The surface this binder covers is a mostly helical patch on a carrier domain-containing protein from Agathobacter rectalis, with hydrophobic side chains in the middle and charged ones around the edge.

Target: MSREDVLKKVINIYSDIVEENTGERPIVEENTVISREDGFDSLGIVDFFVAVEEECGVDLEDSIVQIREASVIENLVDIIYGRILG

Starting binder, 94 residues: MEEEEARALFELLARIGEILDQLPDDEIERRYGSREELKKSAEDELEELAEENPDKITERDLRKIELLRQLLGDKNLKEIVERLYEKIRRRREQ

Predicted complex (target, then binder):
Amino acid sequence: MSREDVLKKVINIYSDIVEENTGERPIVEENTVISREDGFDSLGIVDFFVAVEEECGVDLEDSIVQIREASVIENLVDIIYGRILG
Amino acid sequence: MEEEEARALFELLARIGEILDQLPDDEIERRYGSREELKKSAEDELEELAEENPDKITERDLRKIELLRQLLGDKNLKEIVERLYEKIRRRREQ
């Protein structure tokens, strides 16, 4: 699975979660700032984590805090892709 | 518990965790009486939910509960989440 494949999956999963929580689907790119106020709160982060593990076939282990601390979509991709390469 | 009941549990855990983590004590006292009263009320509701519906939790829910445990900053909520996780895990092993 390439980094570009991971990026596409991350964008789709993140967009689904924000849409579910806000009613509107965001336009998301690699440099998009992550907003906990718009739907990526504690539940959104947990849902994201599980969905990524399922769709990417990766065990993210104890990365939930790193994912919570991510500032932009690129950070999420790097964490997840790093685990795939691991 | 059914999916809607499990989601309510997760939303309560997440909401309480964020309130305790983000609001200053004087705001918590103003809105909820005290940090300890808020924690005690939440603990009682979570314990009641955990004891009434352990049989309906899915494998996916177990993963979510473990992740919430890792995110919660308050030790008392973390302990209750740990008890819920252990009760559900034992059910799944049977």
């Amino acid at each position: 699975m390439s980094r570009e494949d991971v990026l596409k999956k991350v964008i789709n999963i993140y967009s689904d979660i924000v849409e579910e929580n806000t009613g509107e689907r965001p336009i998301v790119e690699e440099n998009t700032v992550i907003s906990r106020e718009d739907g990526f709160d504690s539940l959104g982060i947990v849902d994201f984590f599980v969905a990524v593990e399922e769709e990417c076939g990766v065990d993210l282990e104890d990365s939930i805090v790193q994912i919570r601390e991510a500032s932009v979509i690129e950070n999420l991709v790097d964490i997840i892709y790093g685990r795939i390469l691991g | 518990m059914e999916e809607e009941e499990a989601r309510a549990l997760f939303e309560l855990l997440a909401r309480i965790g964020e309130i305790l983590d983000q609001l200053p004590d004087d705001e918590i006292e103003r809105r909820y009486g005290s940090r300890e009263e808020l924690k005690k009320s939440a603990e009682d509701e979570l314990e009641e939910l955990a004891e009434e519906n352990p049989d309906k939790i899915t494998e996916r829910d177990l993963r979510k509960i473990e992740l919430l445990r890792q995110l919660l900053g308050d030790k008392n909520l973390k302990e209750i989440v740990e008890r819920l996780y252990e009760k559900i895990r034992r059910r799944r092993e049977q």

All structures and outcomes here are computed rather than measured, with each effect resting on a modelled assessment of the interface.

The binder's fourth helix lies across the target's Val46, Phe49, Val50 and Ile64, while its first helix reaches the target's Leu43. Each trial mutates the reference, meaning the best design so far. Mutated residues always belong to the binder, and the partners they touch belong to the target.

Trial 1 is p.Phe10Met + p.Glu11Arg + p.Gln70His. Phe10 and Glu11 rest against Leu43, and Gln70 against Ile64. So here's the deal with this variant: it is predicted to bind worse. It has no reliable placement on the target, so contacts can't explain the loss.

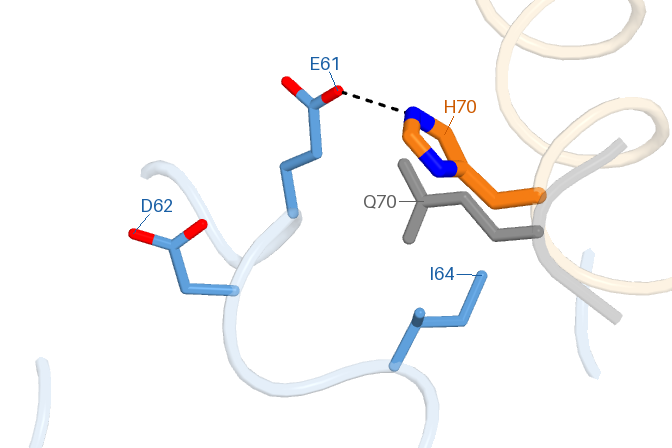
p.Gln70His near the target's Glu61, Asp62 and Ile64, with old side chains gray, new ones orange and target residues blue. Only one of the repeated predictions is pictured each time, with dashes for its possible hydrogen bonds; the discussion ignores those that don't recur across predictions.

Trial 2 combines p.Asp21Asn + p.Leu68Ile + p.Leu71Lys. Asp21 has no lasting partner, Leu68 touches Val46, and Leu71 sits among Ser42, Ile64 and Arg68, with a backbone hydrogen bond to that arginine. The set is expected to weaken binding greatly. The docking becomes uncertain, perhaps because lysine brings charge into a partly hydrophobic site.

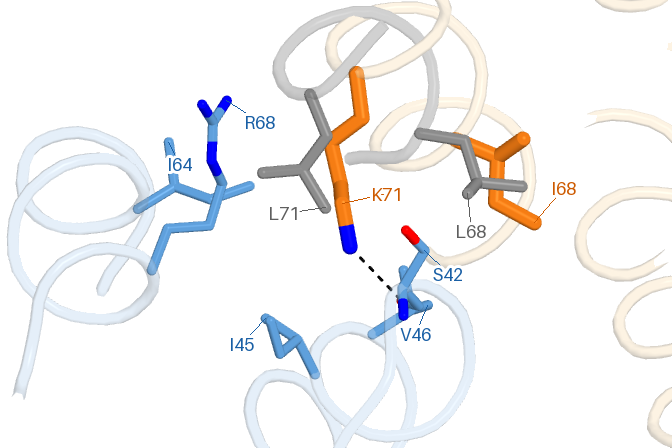
p.Leu71Lys + p.Leu68Ile with the target's Ser42, Val46, Ile64 and Arg68.

Trial 3 brings p.Arg7Glu + p.Glu18Asp + p.Leu67Gln. Arg7 forms a salt bridge with Glu20, Glu18 has no regular contact, and Leu67 nestles among Val46, Phe49 and Ile64. Introduce these and what you get is a steep predicted decline in binding. No dependable complex emerges. Reversing a paired charge and burying a polar amide are both plausible costs.

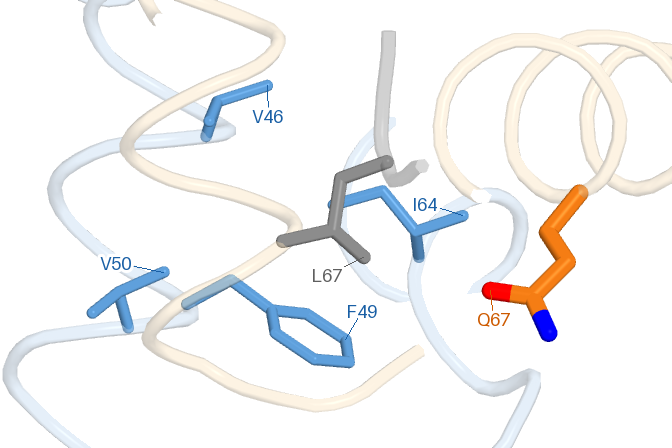
p.Leu67Gln, overlaid on the reference pose, with the target's Val46, Phe49 and Ile64.

Trial 4, p.Glu11Asp + p.Leu68Tyr + p.Gln70Tyr, changes residues touching Leu43, Val46 and Ile64, respectively. This variant is predicted to bind far worse. Its position is unresolved, though two bulky rings could crowd the fourth helix away from the target.

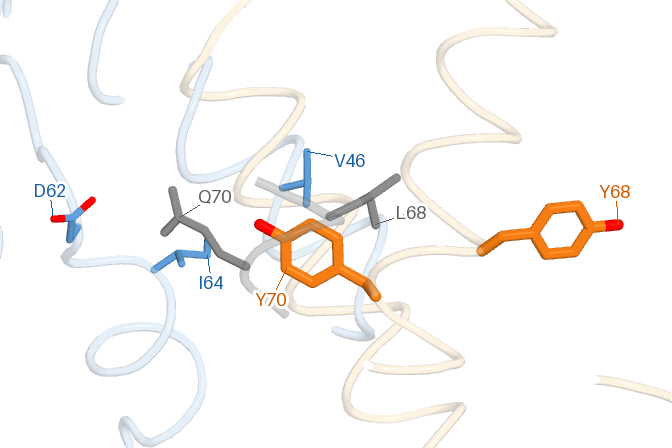
p.Gln70Tyr + p.Leu68Tyr, overlaid on the reference pose, with the target's Val46, Asp62 and Ile64.

Trial 5 is p.Asp21Ile + p.Arg60Lys + p.Leu68Tyr. Asp21 is unpartnered, Arg60 leans on Val50 and pairs with Glu54, and Leu68 meets Val46. The combination is expected to weaken binding, and its modelled placement is unreliable. Tyr68 is again a suspect, but it is never tested alone.

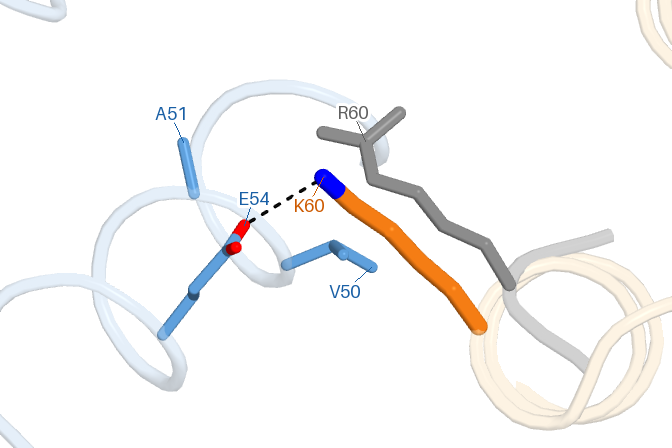
p.Arg60Lys beside the target's Val50, Ala51 and Glu54.

Trial 6 makes p.Phe10Tyr + p.Arg60Thr + p.Arg63Met. Phe10 contacts Leu43, while the arginines pair with Glu54 and Glu53. The result is a large drop in predicted binding, with no clear docking. Neutral threonine and methionine cannot form salt bridges, which may leave the target's acidic edge unmatched.

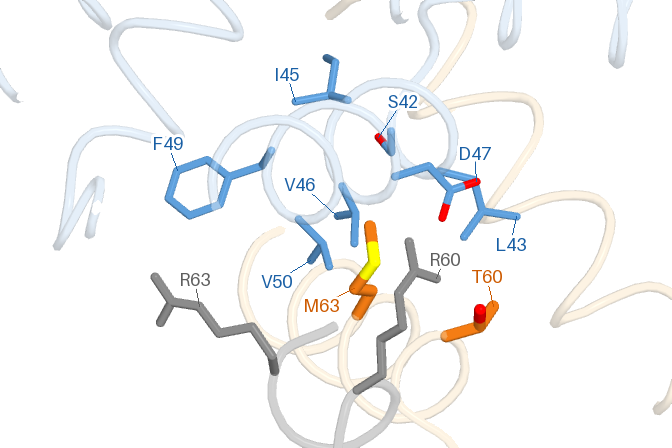
p.Arg63Met + p.Arg60Thr, overlaid on the reference pose, with target residues including Val46, Phe49 and Val50.

Trial 7, p.Phe10Tyr + p.Glu11Asp, alters neighbors that both touch Leu43. Here's the deal: the pair is predicted to bind worse. The pose is doubtful, but an added hydroxyl and a shorter acidic side chain might make poorer company for a leucine.

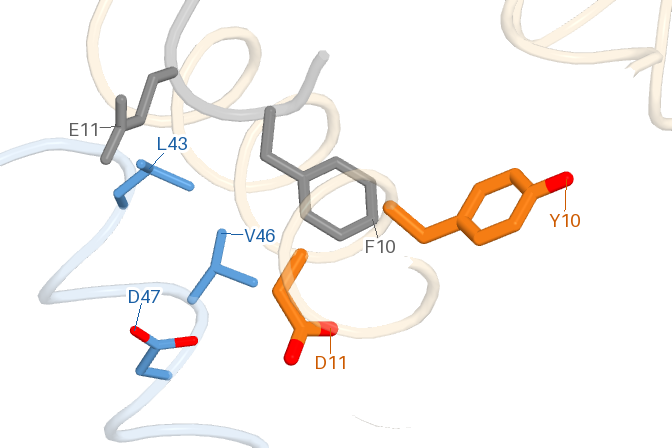
p.Phe10Tyr + p.Glu11Asp, overlaid on the reference pose, with the target's Leu43, Val46 and Asp47.

Trial 8 is p.Arg60Leu + p.Lys64Tyr. Arg60 lies over Val50 and pairs with Glu54, and Lys64 lies over Val46 and pairs with Asp47. The change is expected to weaken binding, and the model cannot settle on an arrangement. Each old residue offers a greasy stem and a positive tip, and the missing tips may be the problem.

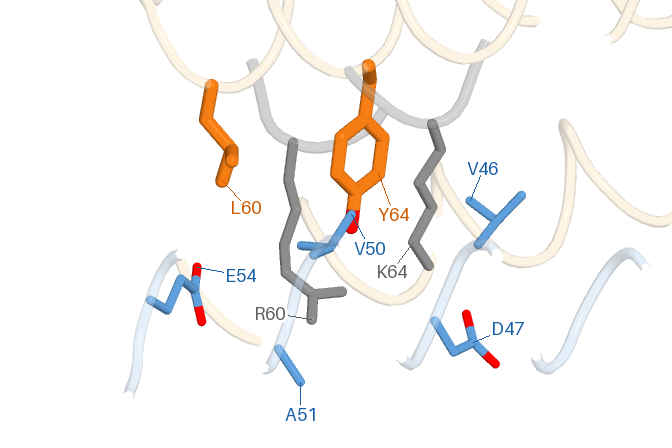
p.Lys64Tyr + p.Arg60Leu with the target's Val46, Asp47, Val50 and Glu54.

Trial 9 tries p.Phe10Tyr + p.Glu11Ala + p.Leu71Gln, changing both residues on Leu43 and the leucine among Ser42, Ile64 and Arg68. Introduce these and predicted binding declines. There is no trustworthy complex to inspect, though glutamine, like lysine earlier, may be too polar for position 71.

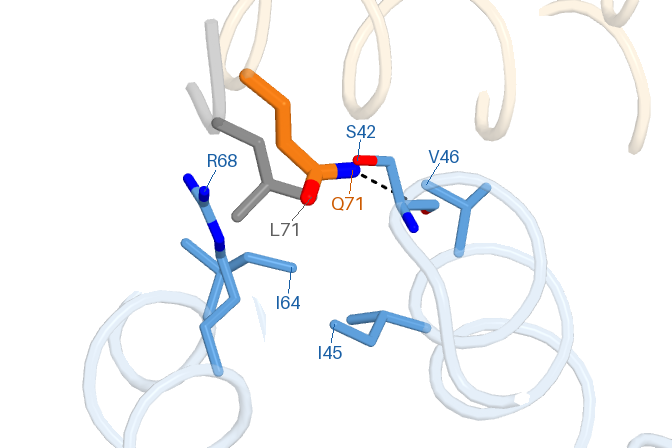
p.Leu71Gln with the target's Ser42, Ile45, Ile64 and Arg68.

Trial 10 is p.Lys64Ala + p.Leu68Val. Both old residues touch Val46, and Lys64 also pairs with Asp47. This one is predicted to bind much worse. Its placement is uncertain, but shortening both side chains probably uncovers Val46 as well as removing a salt bridge.

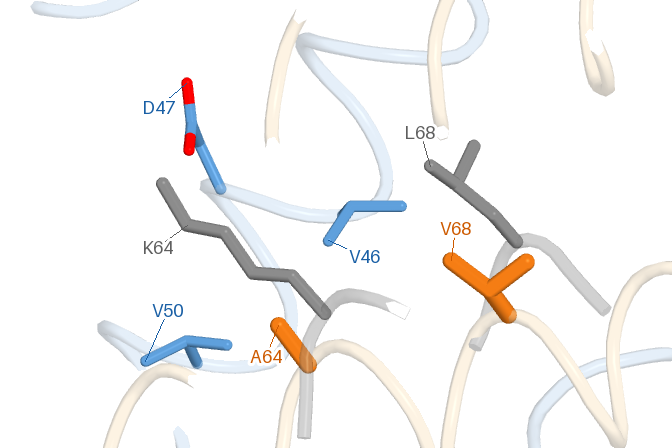
p.Lys64Ala + p.Leu68Val with the target's Val46, Asp47 and Val50.

Trial 11 combines p.Glu18Asp + p.Arg63Lys + p.Leu71Val. Glu18 is unpartnered, Arg63 pairs with Glu53, and Leu71 touches Ser42, Ile64 and Arg68. The set is expected to improve binding, and it becomes the reference.

Lys63 keeps the salt bridge, Val71 keeps the leucine's contacts and backbone hydrogen bond, and Asp18 remains free. The binder's Leu68 now reaches Ser42, while its Glu11 leaves Leu43. Preserving charge and hydrophobicity while trimming size may let the helix seat better, though no single mutation can take the credit.

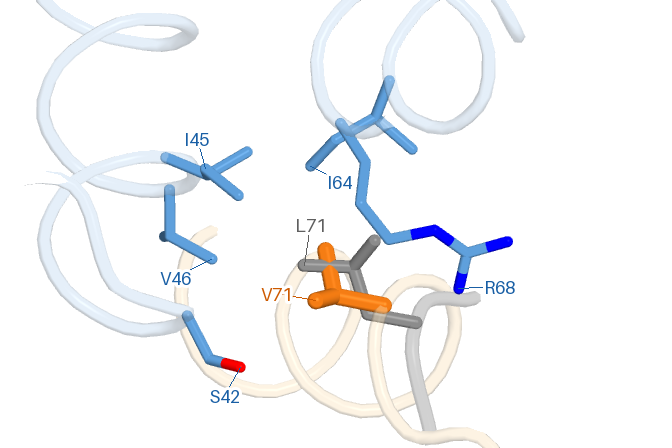
p.Leu71Val with the target's Ser42, Ile45, Ile64 and Arg68.

Trial 12 adds p.Phe10Leu + p.Val71Ile. Phe10 rests on Leu43, and Val71 touches Ser42, Ile64 and Arg68. Make this pair and what you get is a large predicted improvement in binding, so both mutations carry forward.

Leu10 still meets Leu43, and Ile71 keeps Ser42 and Ile64 but loses Arg68, hydrogen bond included. The gains lie along the binder's first helix, where Arg7 now touches Leu43 and pairs with Asp47, and Asp18 hydrogen bonds to Ser42. Losing the ring may let that helix settle closer, although the two mutations aren't separated.

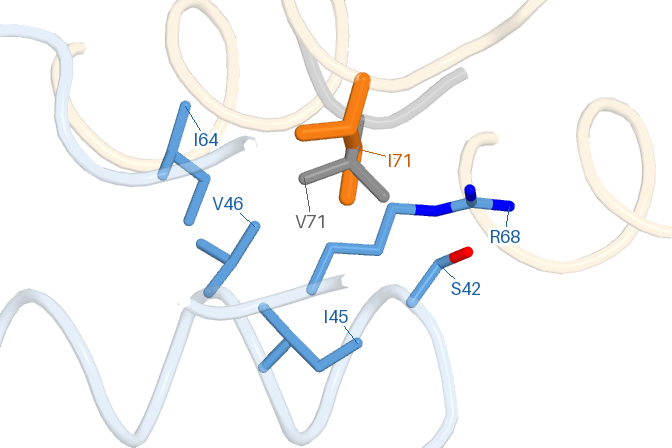
p.Val71Ile with the target's Ser42, Ile45, Ile64 and Arg68.

Trial 13 is p.Leu10Phe + p.Ala14Gln + p.Lys63Tyr. Leu10 contacts Leu43, Ala14 just grazes it, and Lys63 touches Val50 and pairs with Glu53. So here's the deal with this variant: it is predicted to bind far worse. The docking is unclear. Extra bulk near Leu43 and the lost positive charge could each contribute.

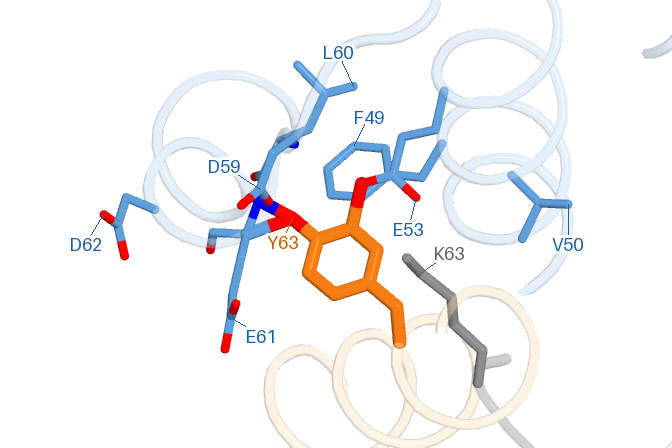
p.Lys63Tyr with target residues including Phe49, Val50 and Glu53.

Trial 14 makes p.Lys64Leu + p.Leu67Met. Lys64 covers Val46 and Val50 and pairs with Asp47, while Leu67 sits among Val46, Phe49 and Ile64. The pair is expected to weaken binding sharply, and no convincing pose remains. Leucine cannot balance Asp47, and flexible methionine may fill the hydrophobic center less snugly.

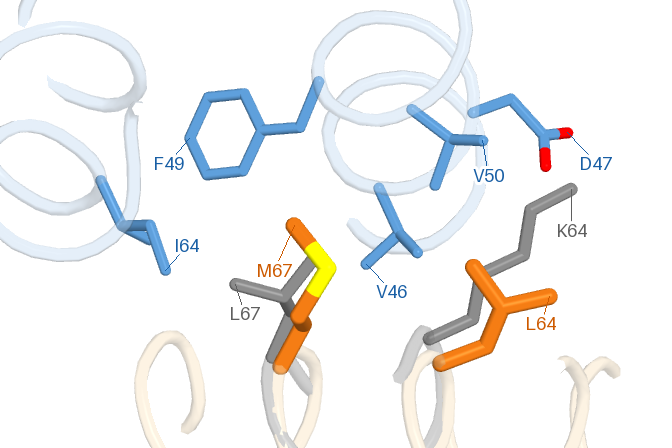
p.Leu67Met + p.Lys64Leu with the target's Val46, Asp47, Phe49 and Ile64.

Trial 15 is p.Gln22Tyr + p.Ile71Val + p.Gly73Lys. Ile71 touches Ser42 and Ile64, while Gln22 in the first helix and Gly73 in a loop have no consistent partners. Introduce these and predicted binding improves, giving a new reference.

Tyr22 lies against Arg36. Val71 touches Ile45, Ile64 and Arg68 and restores the backbone hydrogen bond, and Lys73 also rests on Arg68 despite their like charges. The binder's Asp18 gains a hydrogen bond to the Ser42 backbone, while its Arg60 and Lys63 give up some packing. The wider footprint probably outweighs those losses.

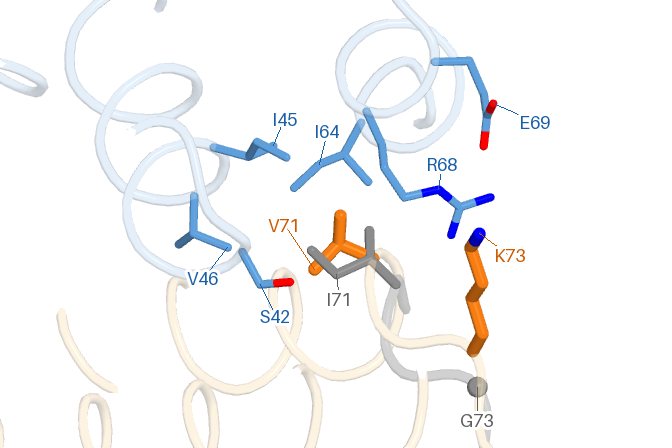
p.Ile71Val + p.Gly73Lys with the target's Ile45, Ile64, Arg68 and Glu69.

Trial 16, p.Lys39Tyr + p.Lys56Ala, changes lysines in the third helix and a loop, neither in regular contact with the target. This variant is predicted to bind about the same. The replacements stay out of contact too, which likely explains the result, and they are not kept.

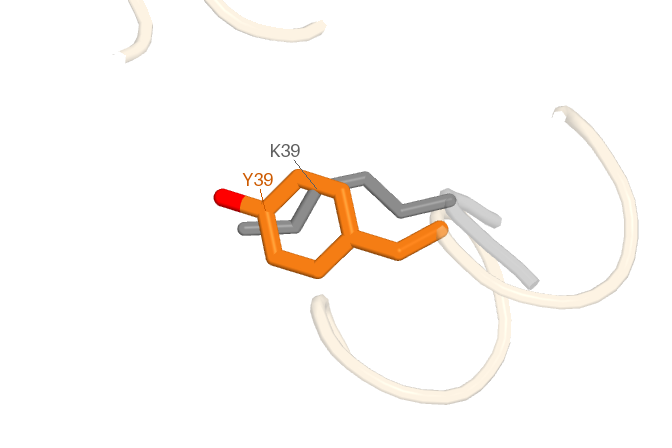
p.Lys39Tyr, with no target residue near enough to draw.

The best design overall comes from trial 15 and carries p.Phe10Leu + p.Glu18Asp + p.Gln22Tyr + p.Arg63Lys + p.Leu71Val + p.Gly73Lys. Its interface is modelled with confidence, and it is predicted to bind far better than the start.

Final binder: MEEEEARALLELLARIGDILDYLPDDEIERRYGSREELKKSAEDELEELAEENPDKITERDLKKIELLRQVLKDKNLKEIVERLYEKIRRRREQ

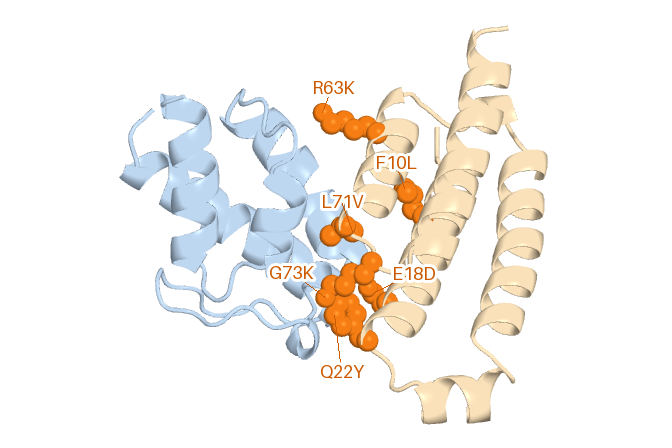
The final complex, with the target pale blue, the binder pale orange and side chains that differ from the start as orange spheres.

For this target, the predictions favor an aliphatic center on the binder's fourth helix: leucines at 67 and 68 over the target's Val46 and its neighbors, and valine or isoleucine at 71 against Ile64. Around it they favor long, positive side chains at binder positions 7, 60, 63 and 64, facing the target's Asp47, Glu53 and Glu54.

Along the first helix, the favored design has leucine at 10 and a small alanine at 14 in the neighborhood of the target's Leu43, aspartate at 18 bonding with its Ser42 and Arg36, and tyrosine at 22 against that same arginine. Since every trial changes several residues, these preferences are inferred from combinations. The predictions argue against polar side chains at 67 or 71, replacing Leu68, adding bulk beside the target's Leu43, and removing the positive charges that meet its acidic edge.